# Nanobody mutations at a helix and strand of a VOC domain-containing protein

The nanobody covers a patch of its target, a VOC domain-containing protein, that runs from a helix through a glycine-containing loop into a strand. The patch exposes charged side chains, nonpolar side chains and backbone groups available for hydrogen bonding. All structures and outcomes here are computed, and none has been measured experimentally.

Target sequence: MRNEGETPVFRYAHTNIVARDSERLIRFYKEVFHCKSIGETRDLRGPWLDELTGLSGAHITGEHLCLPGYGDDHPTLEIFSYDDMAERGERRVNSCGLAHLAFEVDDVEETLDRVLKAGGCQVGRVVAAEYPGRRAVFVYAGDPEGNIIELQSWRKTDTK

Starting nanobody: EVQLVESGGGLVQPGGSLRLSCAASGFPFGGYQMSWVRQAPGKGLEWVADIQHNGGIKYYVDSVKGRFTISRDNAKKSLYLQMNSLRAEDTAVYYCARGLITSGDEIYVKHRGQGTLVTVSS

A model of the two together, with the target as the first chain:
């Protein structure tokens, strides 16, 4: 017998960043993108975490952040540090794997300036693209730990 | 607050060389992509070269490829343009630029200095 009308419920929960300095990186996303902490600061350790991660002696600290433009629930940006972290190499826009986060913002140039003043970097040129009835502006940037961020903005254009 | 000061221009014969410098202050220079743009007499701004914040990737307009080299020293907050094999058509005021924006074939520059004149003449 099958349940008529039932549909599996899926939802995107979060993206995680492992940071060398989660406190600083959390502050960056709060200041630049108006992310807000959700729940309590995490301080996780114990045999259950070792089993979950496959590590020995794992200890995680950090927070979940609400993303702008959504409610007080999901999706979140989760930023954690481990006491003992693996090193990673340079991240480029075309590196394999999870590549970048993207934020739609009111003004790309203004937001880029805030990114840079907060310790980020500019990866490429700011580019405007023209579409029928609207204009987009894009740039790739990096946060203070070199994670790639795309900034984008959209506006309607006056065709007269 | 944001200041860009160009230097190193002058009069040079065709085939000669010049090295332009730009001293930057009032902003975190090492995080910004930087550019050189130029303006020939009676003409609009022309993009010349870009350099990524860490000096990794450099781009040049076709007319200067192989002759010009952009570089930067983030410790000294300085941008450079080495210009070799100069031609009469390179005559222009050269500007150090931050905040280059492109839209199709058009360019816009948010911040630039007062410029340094390069004259290539026999």
């Amino acid at each position: 017998m099958r349940n008529e009308g039932e549909t599996p419920v899926f939802r995107y929960a979060h993206t995680n960043i492992v940071a060398r300095d989660s406190e600083r990186l959390i502050r960056f996303y709060k200041e630049v993108f108006h992310c807000k902490s959700i729940g309590e600061t995490r301080d996780l350790r114990g045999p259950w975490l070792d089993e979950l991660t496959g590590l020995s002696g794992a200890h995680i600290t950090g927070e979940h952040l609400c993303l702008p433009g959504y409610g007080d629930d999901h999706p979140t940006l989760e930023i954690f540090s481990y006491d003992d972290m693996a090193e990673r190499g340079e991240r480029r826009v075309n590196s394999c794997g999870l590549a970048h986060l993207a934020f739609e913002v009111d003004d790309v140039e203004e937001t880029l300036d805030r990114v840079l003043k907060a310790g980020g970097c500019q990866v490429g040129r700011v580019v405007a693209a023209e579409y029928p009835g609207r204009r987009a502006v894009f740039v790739y940037a990096g946060d203070p730990e070199g994670n790639i961020i795309e900034l984008q903005s959209w506006r309607k254009t006056d065709t007269k | 607050e944001v200041q860009l000061v160009e230097s190193g221009g002058g009069l040079v014969q065709p085939g000669g060389s010049l090295r332009l410098s730009c001293a930057a202050s009032g902003f975190p220079f090492g995080g910004y992509q930087m550019s050189w743009v130029r303006q020939a007499p009676g003409k609009g701004l022309e993009w010349v070269a870009d350099i990524q914040h860490n000096g990794g990737i450099k781009y040049y307009v076709d007319s200067v490829k192989g002759r010009f080299t952009i570089s930067r020293d983030n410790a000294k907050k300085s941008l450079y343009l080495q210009m070799n094999s100069l031609r009469a058509e390179d005559t222009a005021v050269y500007y150090c630029a931050r905040g280059l924006i492109t839209s199709g074939d058009e360019i816009y520059v948010k911040h630039r200095g007062q410029g340094t004149l390069v004259t290539v003449s026999s």

Numbering is sequential along each chain and follows no antibody scheme. Each mutant is compared with the parent sequence, the best design up to that point.

## CDR3 and CDR1 along the strand and helix

Gly104Ile, in CDR3, is predicted to bind far worse. The glycine only grazes target Ala128, and the mutant has no reliable bound position. So slight a contact does not explain the loss, although the loop may need glycine's backbone freedom.

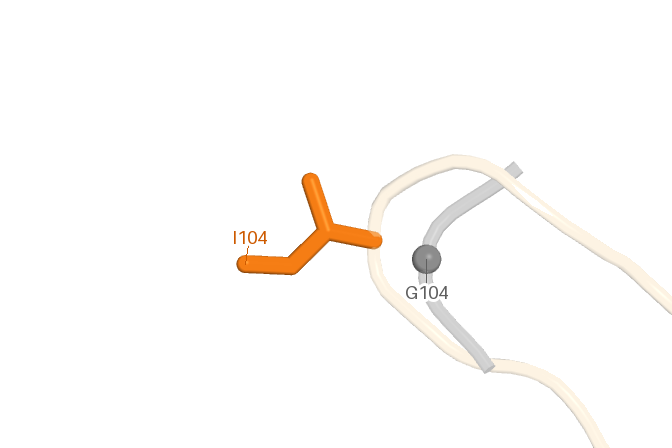
Gly104Ile, with the old residue gray and the new one orange; target residues, blue in close-ups, are too distant to be drawn here. Only one of the repeated predictions is pictured each time, with dashes for its possible hydrogen bonds; the description keeps to bonds found in a majority of the models.

Leu100Tyr makes the nanobody much less likely to bind, by the model. The CDR3 leucine rests against target Arg125, which also meets binder Trp47 and forms a salt bridge with binder Asp50. The mutant cannot be placed with confidence, perhaps because a rigid ring does not fit this crowded site.

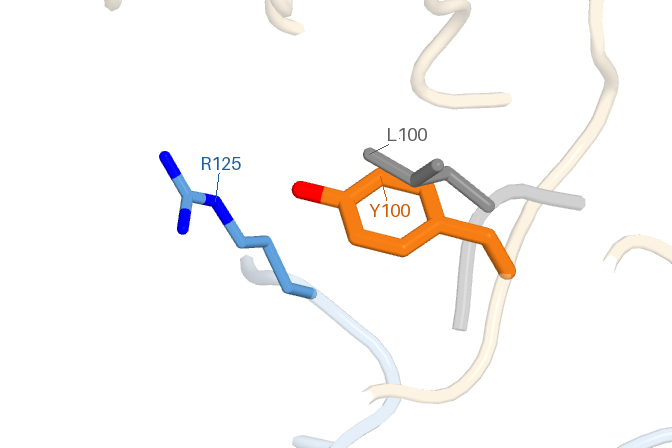
Leu100Tyr beside target Arg125.

In CDR1, Tyr32Phe is expected to reduce affinity sharply. The tyrosine lies against target Leu116 and hydrogen-bonds to target Asp113, and without its hydroxyl no convincing complex emerges. A large ring beside this acidic residue may be tolerable only with a polar tip.

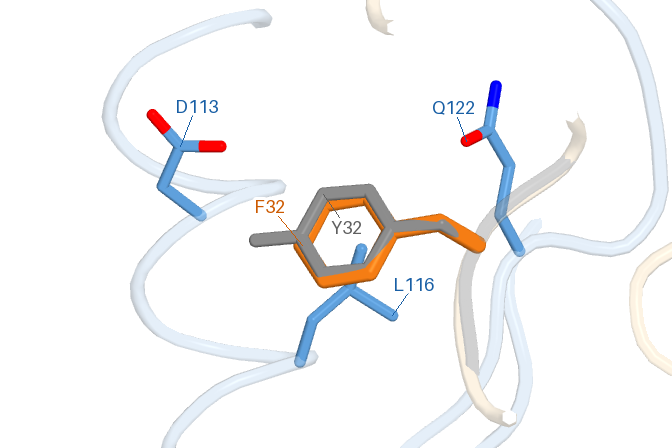
Tyr32Phe, overlaid on the parent's pose, with target Asp113, Leu116 and Gln122.

Gly31Arg leaves predicted binding about the same. This CDR1 position keeps its backbone hydrogen bond to target Gln122, and the arginine adds contact with target Gly119. However, binder Arg98 loses its salt bridge to target Asp113, which may cancel the gain.

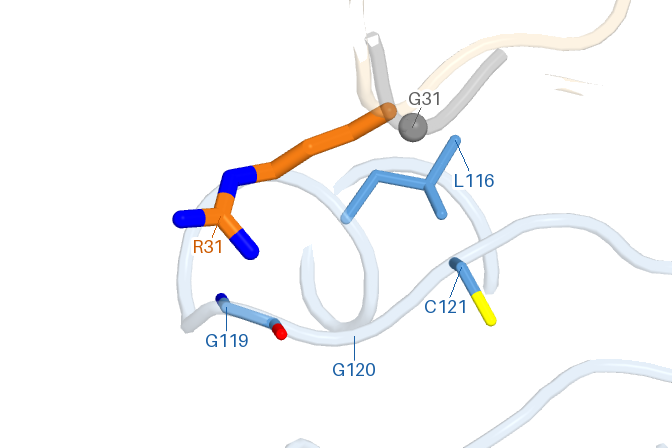
Gly31Arg near target Leu116, Gly119, Gly120 and Cys121.

The predicted effect of Thr102Arg, in CDR3, is strongly negative. The threonine touches target Arg125 while its backbone pairs with those of target Val126 and Ala128. The mutant finds no dependable binding mode, plausibly because the two arginines repel each other.

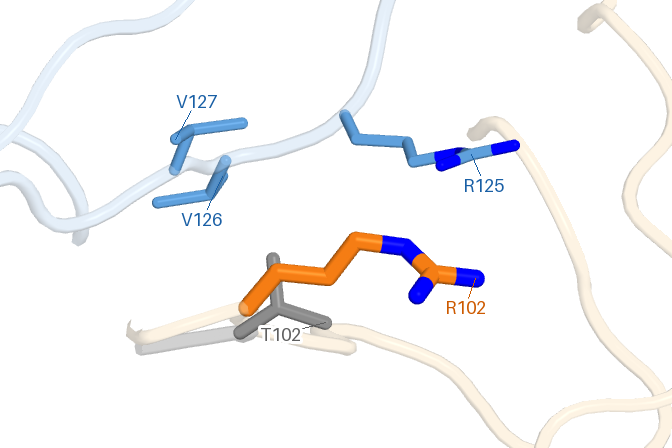
Thr102Arg with target Arg125, Val126 and Val127.

## Around the target loop from Gln122 to Arg125

Gln33Leu, in CDR1, is predicted to bind more tightly and becomes the parent sequence. Leucine keeps the packing against target Gln122 and Gly124 but gives up glutamine's hydrogen bonds and its contact with target Arg125. Binder His53 also loses a hydrogen bond to the backbone of target Gln122. A nonpolar side chain may compensate by being easier to bury against this loop than an amide.

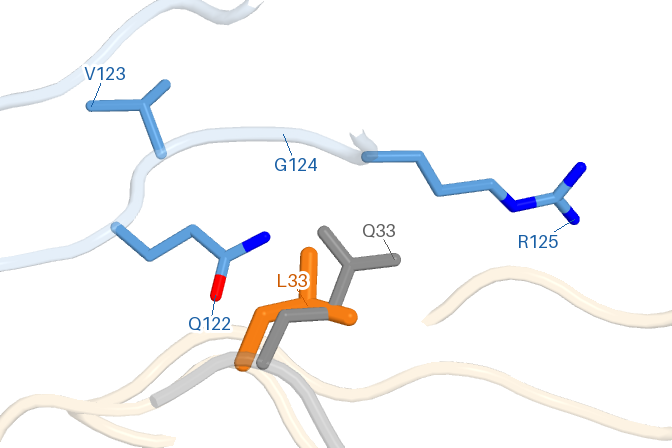
Gln33Leu against the target loop from Gln122 to Arg125.

Leu33Lys is predicted to bind far more weakly than this new parent. Lysine still touches target Gln122 and Gly124 and also reaches Arg125, where like charges probably unsettle the interface. Binder Gln52 loses its hydrogen bond to target Val123, binder Ile101 leaves target Glu109, and binder Thr102 trades packing for a hydrogen bond with target Arg125.

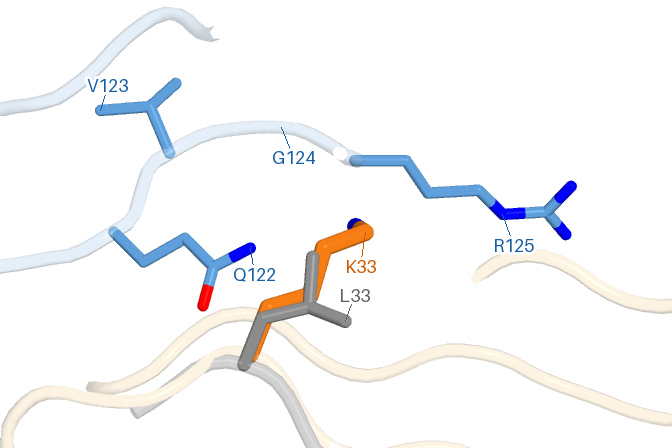
Leu33Lys with target Gln122, Val123, Gly124 and Arg125.

Thr102Phe has little predicted effect. Phenylalanine preserves the contact with target Arg125 and the backbone bonds to target Val126 and Ala128, although binder Leu100 loses touch with the arginine. The position seems to work mainly through its backbone and has room for an uncharged ring.

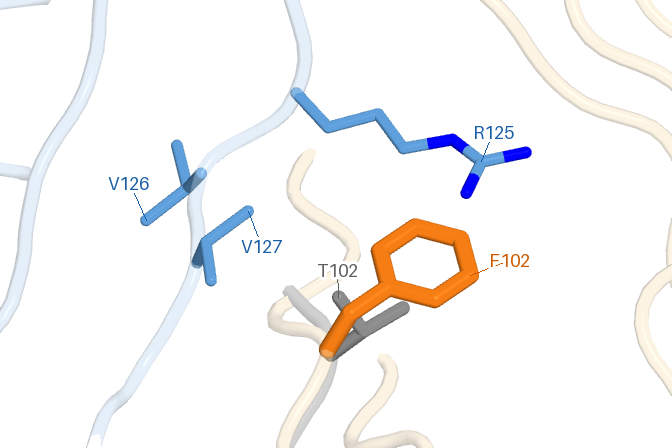
Thr102Phe alongside target Arg125, Val126 and Val127.

Expected affinity is also essentially unchanged by Tyr32Arg. In this parent the tyrosine simply leans on target Leu116; arginine does likewise and adds a salt bridge to target Asp113. The cost of stripping water from the charges may offset that pairing.

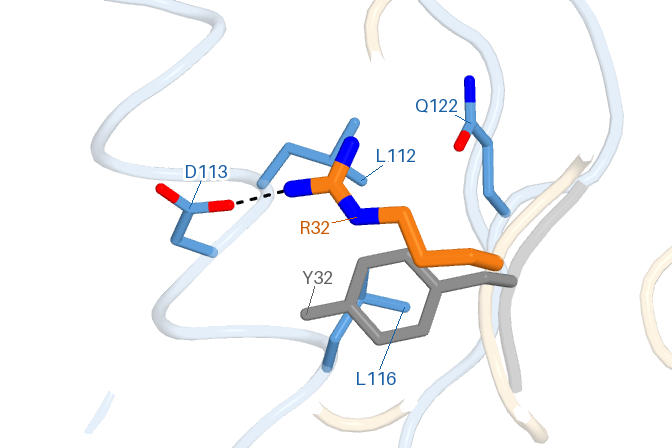
Tyr32Arg among target Leu112, Asp113, Leu116 and Gln122.

Leu100Trp is far less likely to bind, by the model. Leucine's contact with target Arg125 gives way to a complex too uncertain to interpret. Together with the tyrosine mutant, this suggests that the site excludes bulky aromatic rings.

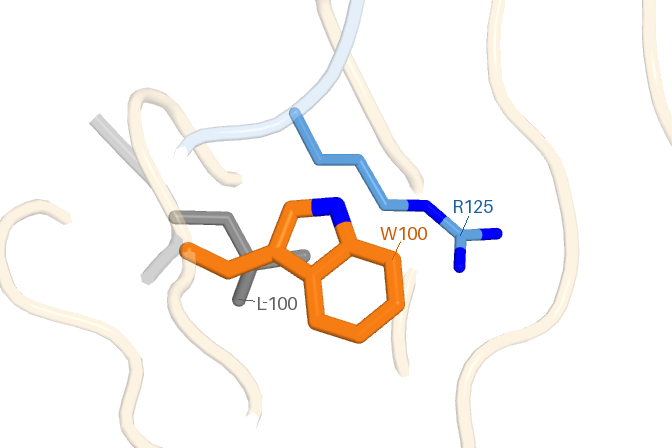
Leu100Trp next to target Arg125.

For Leu33Asp, the predicted effect is large and negative. Leucine covers target Gln122 and Gly124, whereas the aspartate mutant has no well-defined placement. Although target Arg125 is nearby, burying a carboxylate against the loop backbone is probably too costly.

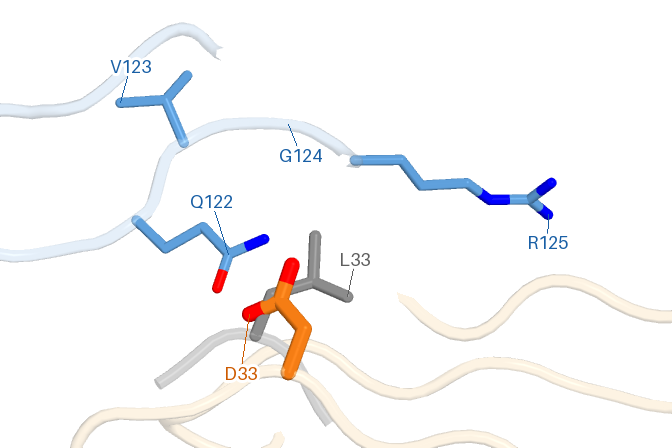
Leu33Asp facing target Gln122 through Arg125.

## CDR3 near the strand and Glu109

Tyr108Asn is predicted to bind about as well as the parent sequence. Neither residue makes a lasting contact with the target, which fits the indifference to size at this position.

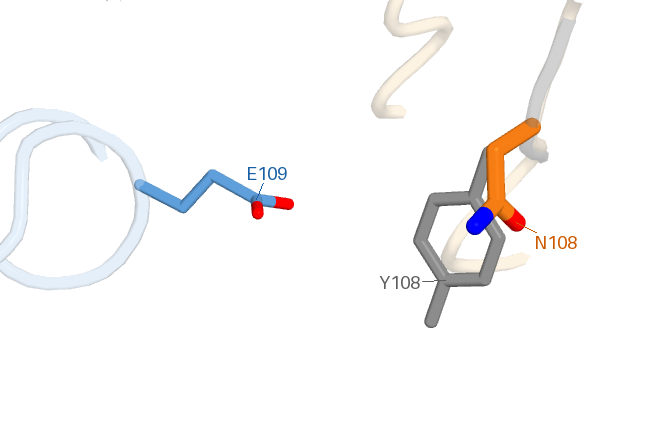
Tyr108Asn near target Glu109.

Leu100Met is likewise neutral in the prediction. Methionine lies against target Arg125 as leucine does, so a flexible nonpolar chain appears to fit where the rings do not.

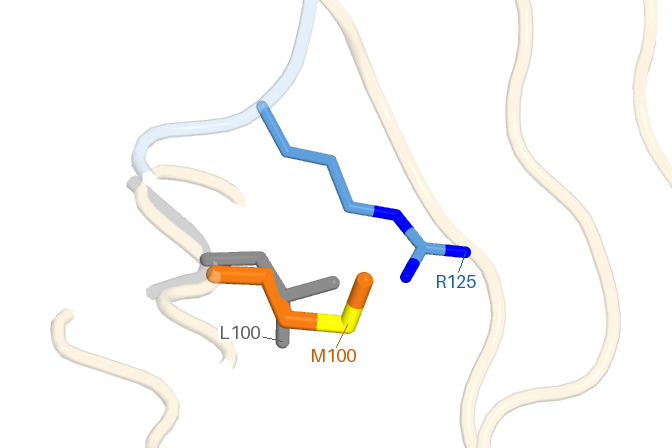
Leu100Met with target Arg125.

Ile101Leu is expected to enhance affinity and joins Gln33Leu in the parent sequence. Isoleucine contacts target Glu109 and Val126, while leucine retains only Val126. The contacts alone do not explain the gain, but moving the branch point away from the backbone may ease the fit along the strand.

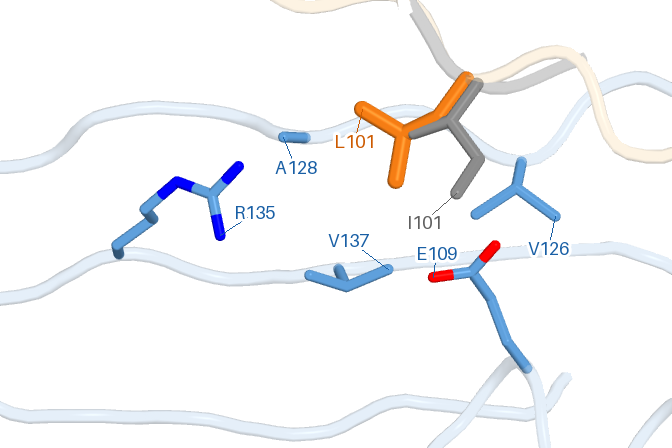
Ile101Leu with target Glu109, Val126, Ala128, Arg135 and Val137.

## CDR1 and CDR2 against the loops and helix

Leu33His is predicted to bind worse. Histidine keeps the packing against target Gln122 and Gly124 but lacks the backbone hydrogen bond to Gln122 that leucine makes in this parent. Its flat, polar ring may seat less well on the loop.

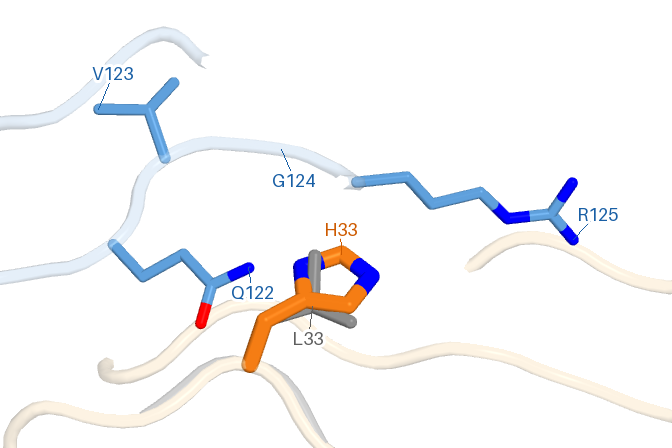
Leu33His beside target Gln122 through Arg125.

Gly56Asn, in CDR2, makes no appreciable difference to predicted binding. Glycine has no stable partner, whereas asparagine hydrogen-bonds to target Glu90. A bond at the rim probably gains little over bonds to water.

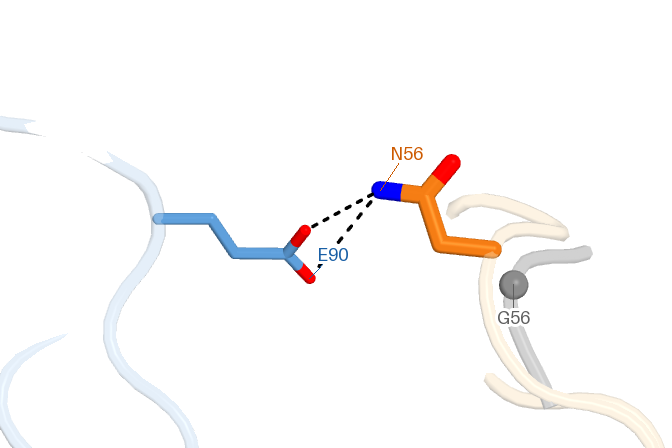
Gly56Asn with target Glu90.

The neighboring mutation Ile57Thr also leaves expected affinity about level. Isoleucine touches target Arg92, and the smaller threonine makes no persistent contact, suggesting that this peripheral packing is dispensable.

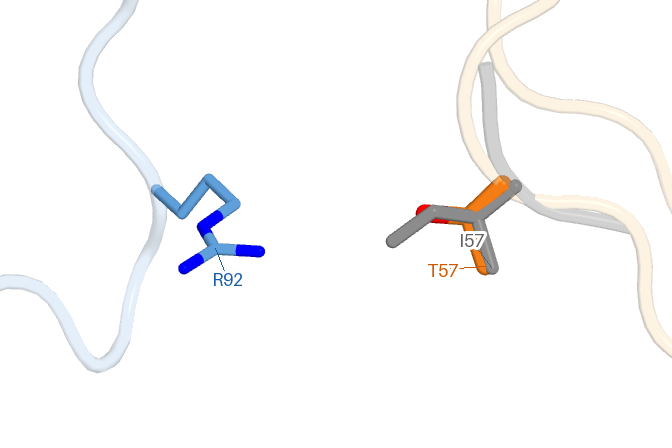
Ile57Thr near target Arg92.

Tyr32Thr is predicted to bind better and is carried forward. Threonine gives up tyrosine's hydrogen bond to target Asp113 and only brushes target Leu116 and Gln122. Binder Pro28 now settles against target Leu116 and Lys117, and binder Leu100 gains a backbone hydrogen bond with target Val126, although binder Thr102 loses its packing against target Arg125. Unlike phenylalanine, threonine removes the ring itself, which may let the surrounding loops sit closer.

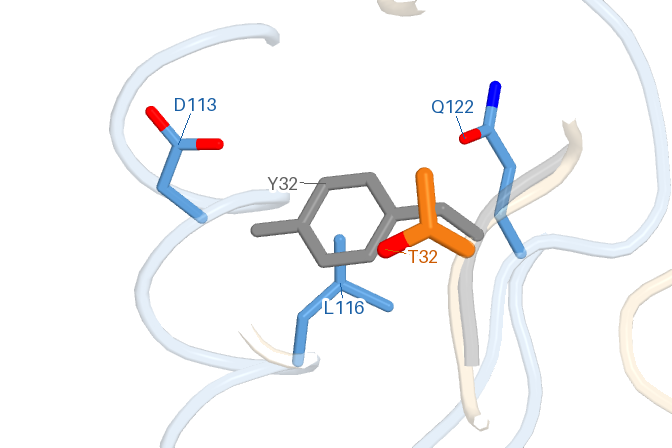
Tyr32Thr with target Asp113, Leu116 and Gln122.

## The whole interface

The best design carries Tyr32Thr/Gln33Leu/Ile101Leu. It is predicted to bind far better than the starting nanobody, and its interface is modelled with confidence.

Final sequence: EVQLVESGGGLVQPGGSLRLSCAASGFPFGGTLMSWVRQAPGKGLEWVADIQHNGGIKYYVDSVKGRFTISRDNAKKSLYLQMNSLRAEDTAVYYCARGLLTSGDEIYVKHRGQGTLVTVSS

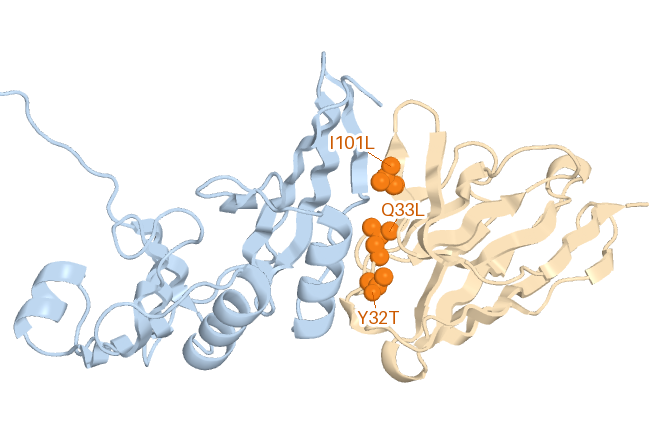
The final complex, with the target pale blue, the nanobody pale orange and the side chains of Tyr32Thr/Gln33Leu/Ile101Leu as orange spheres.

The predictions favor a binder that pairs with the target's exposed backbone. Binder positions 31 and 33 hydrogen-bond to target Gln122, position 52 to target Val123, position 100 to target Val126, and position 102 to target Val126 and Ala128. Salt bridges flank this pairing, from binder Asp50 to target Arg125 and from binder Arg98 and Lys110 to target Asp113, although these binder residues are not tested by mutation.

Among binder side chains, the predictions favor a small threonine at 32, leucine at 33 and 101, and leucine or methionine at 100, with either threonine or phenylalanine tolerated at 102. They disfavor phenylalanine at 32, either charge or histidine at 33, large aromatic rings at 100, arginine at 102 and isoleucine in place of Gly104. Added polar contacts alone bring little predicted benefit; the gains come from modestly sized, uncharged residues that appear to let the backbones fit together.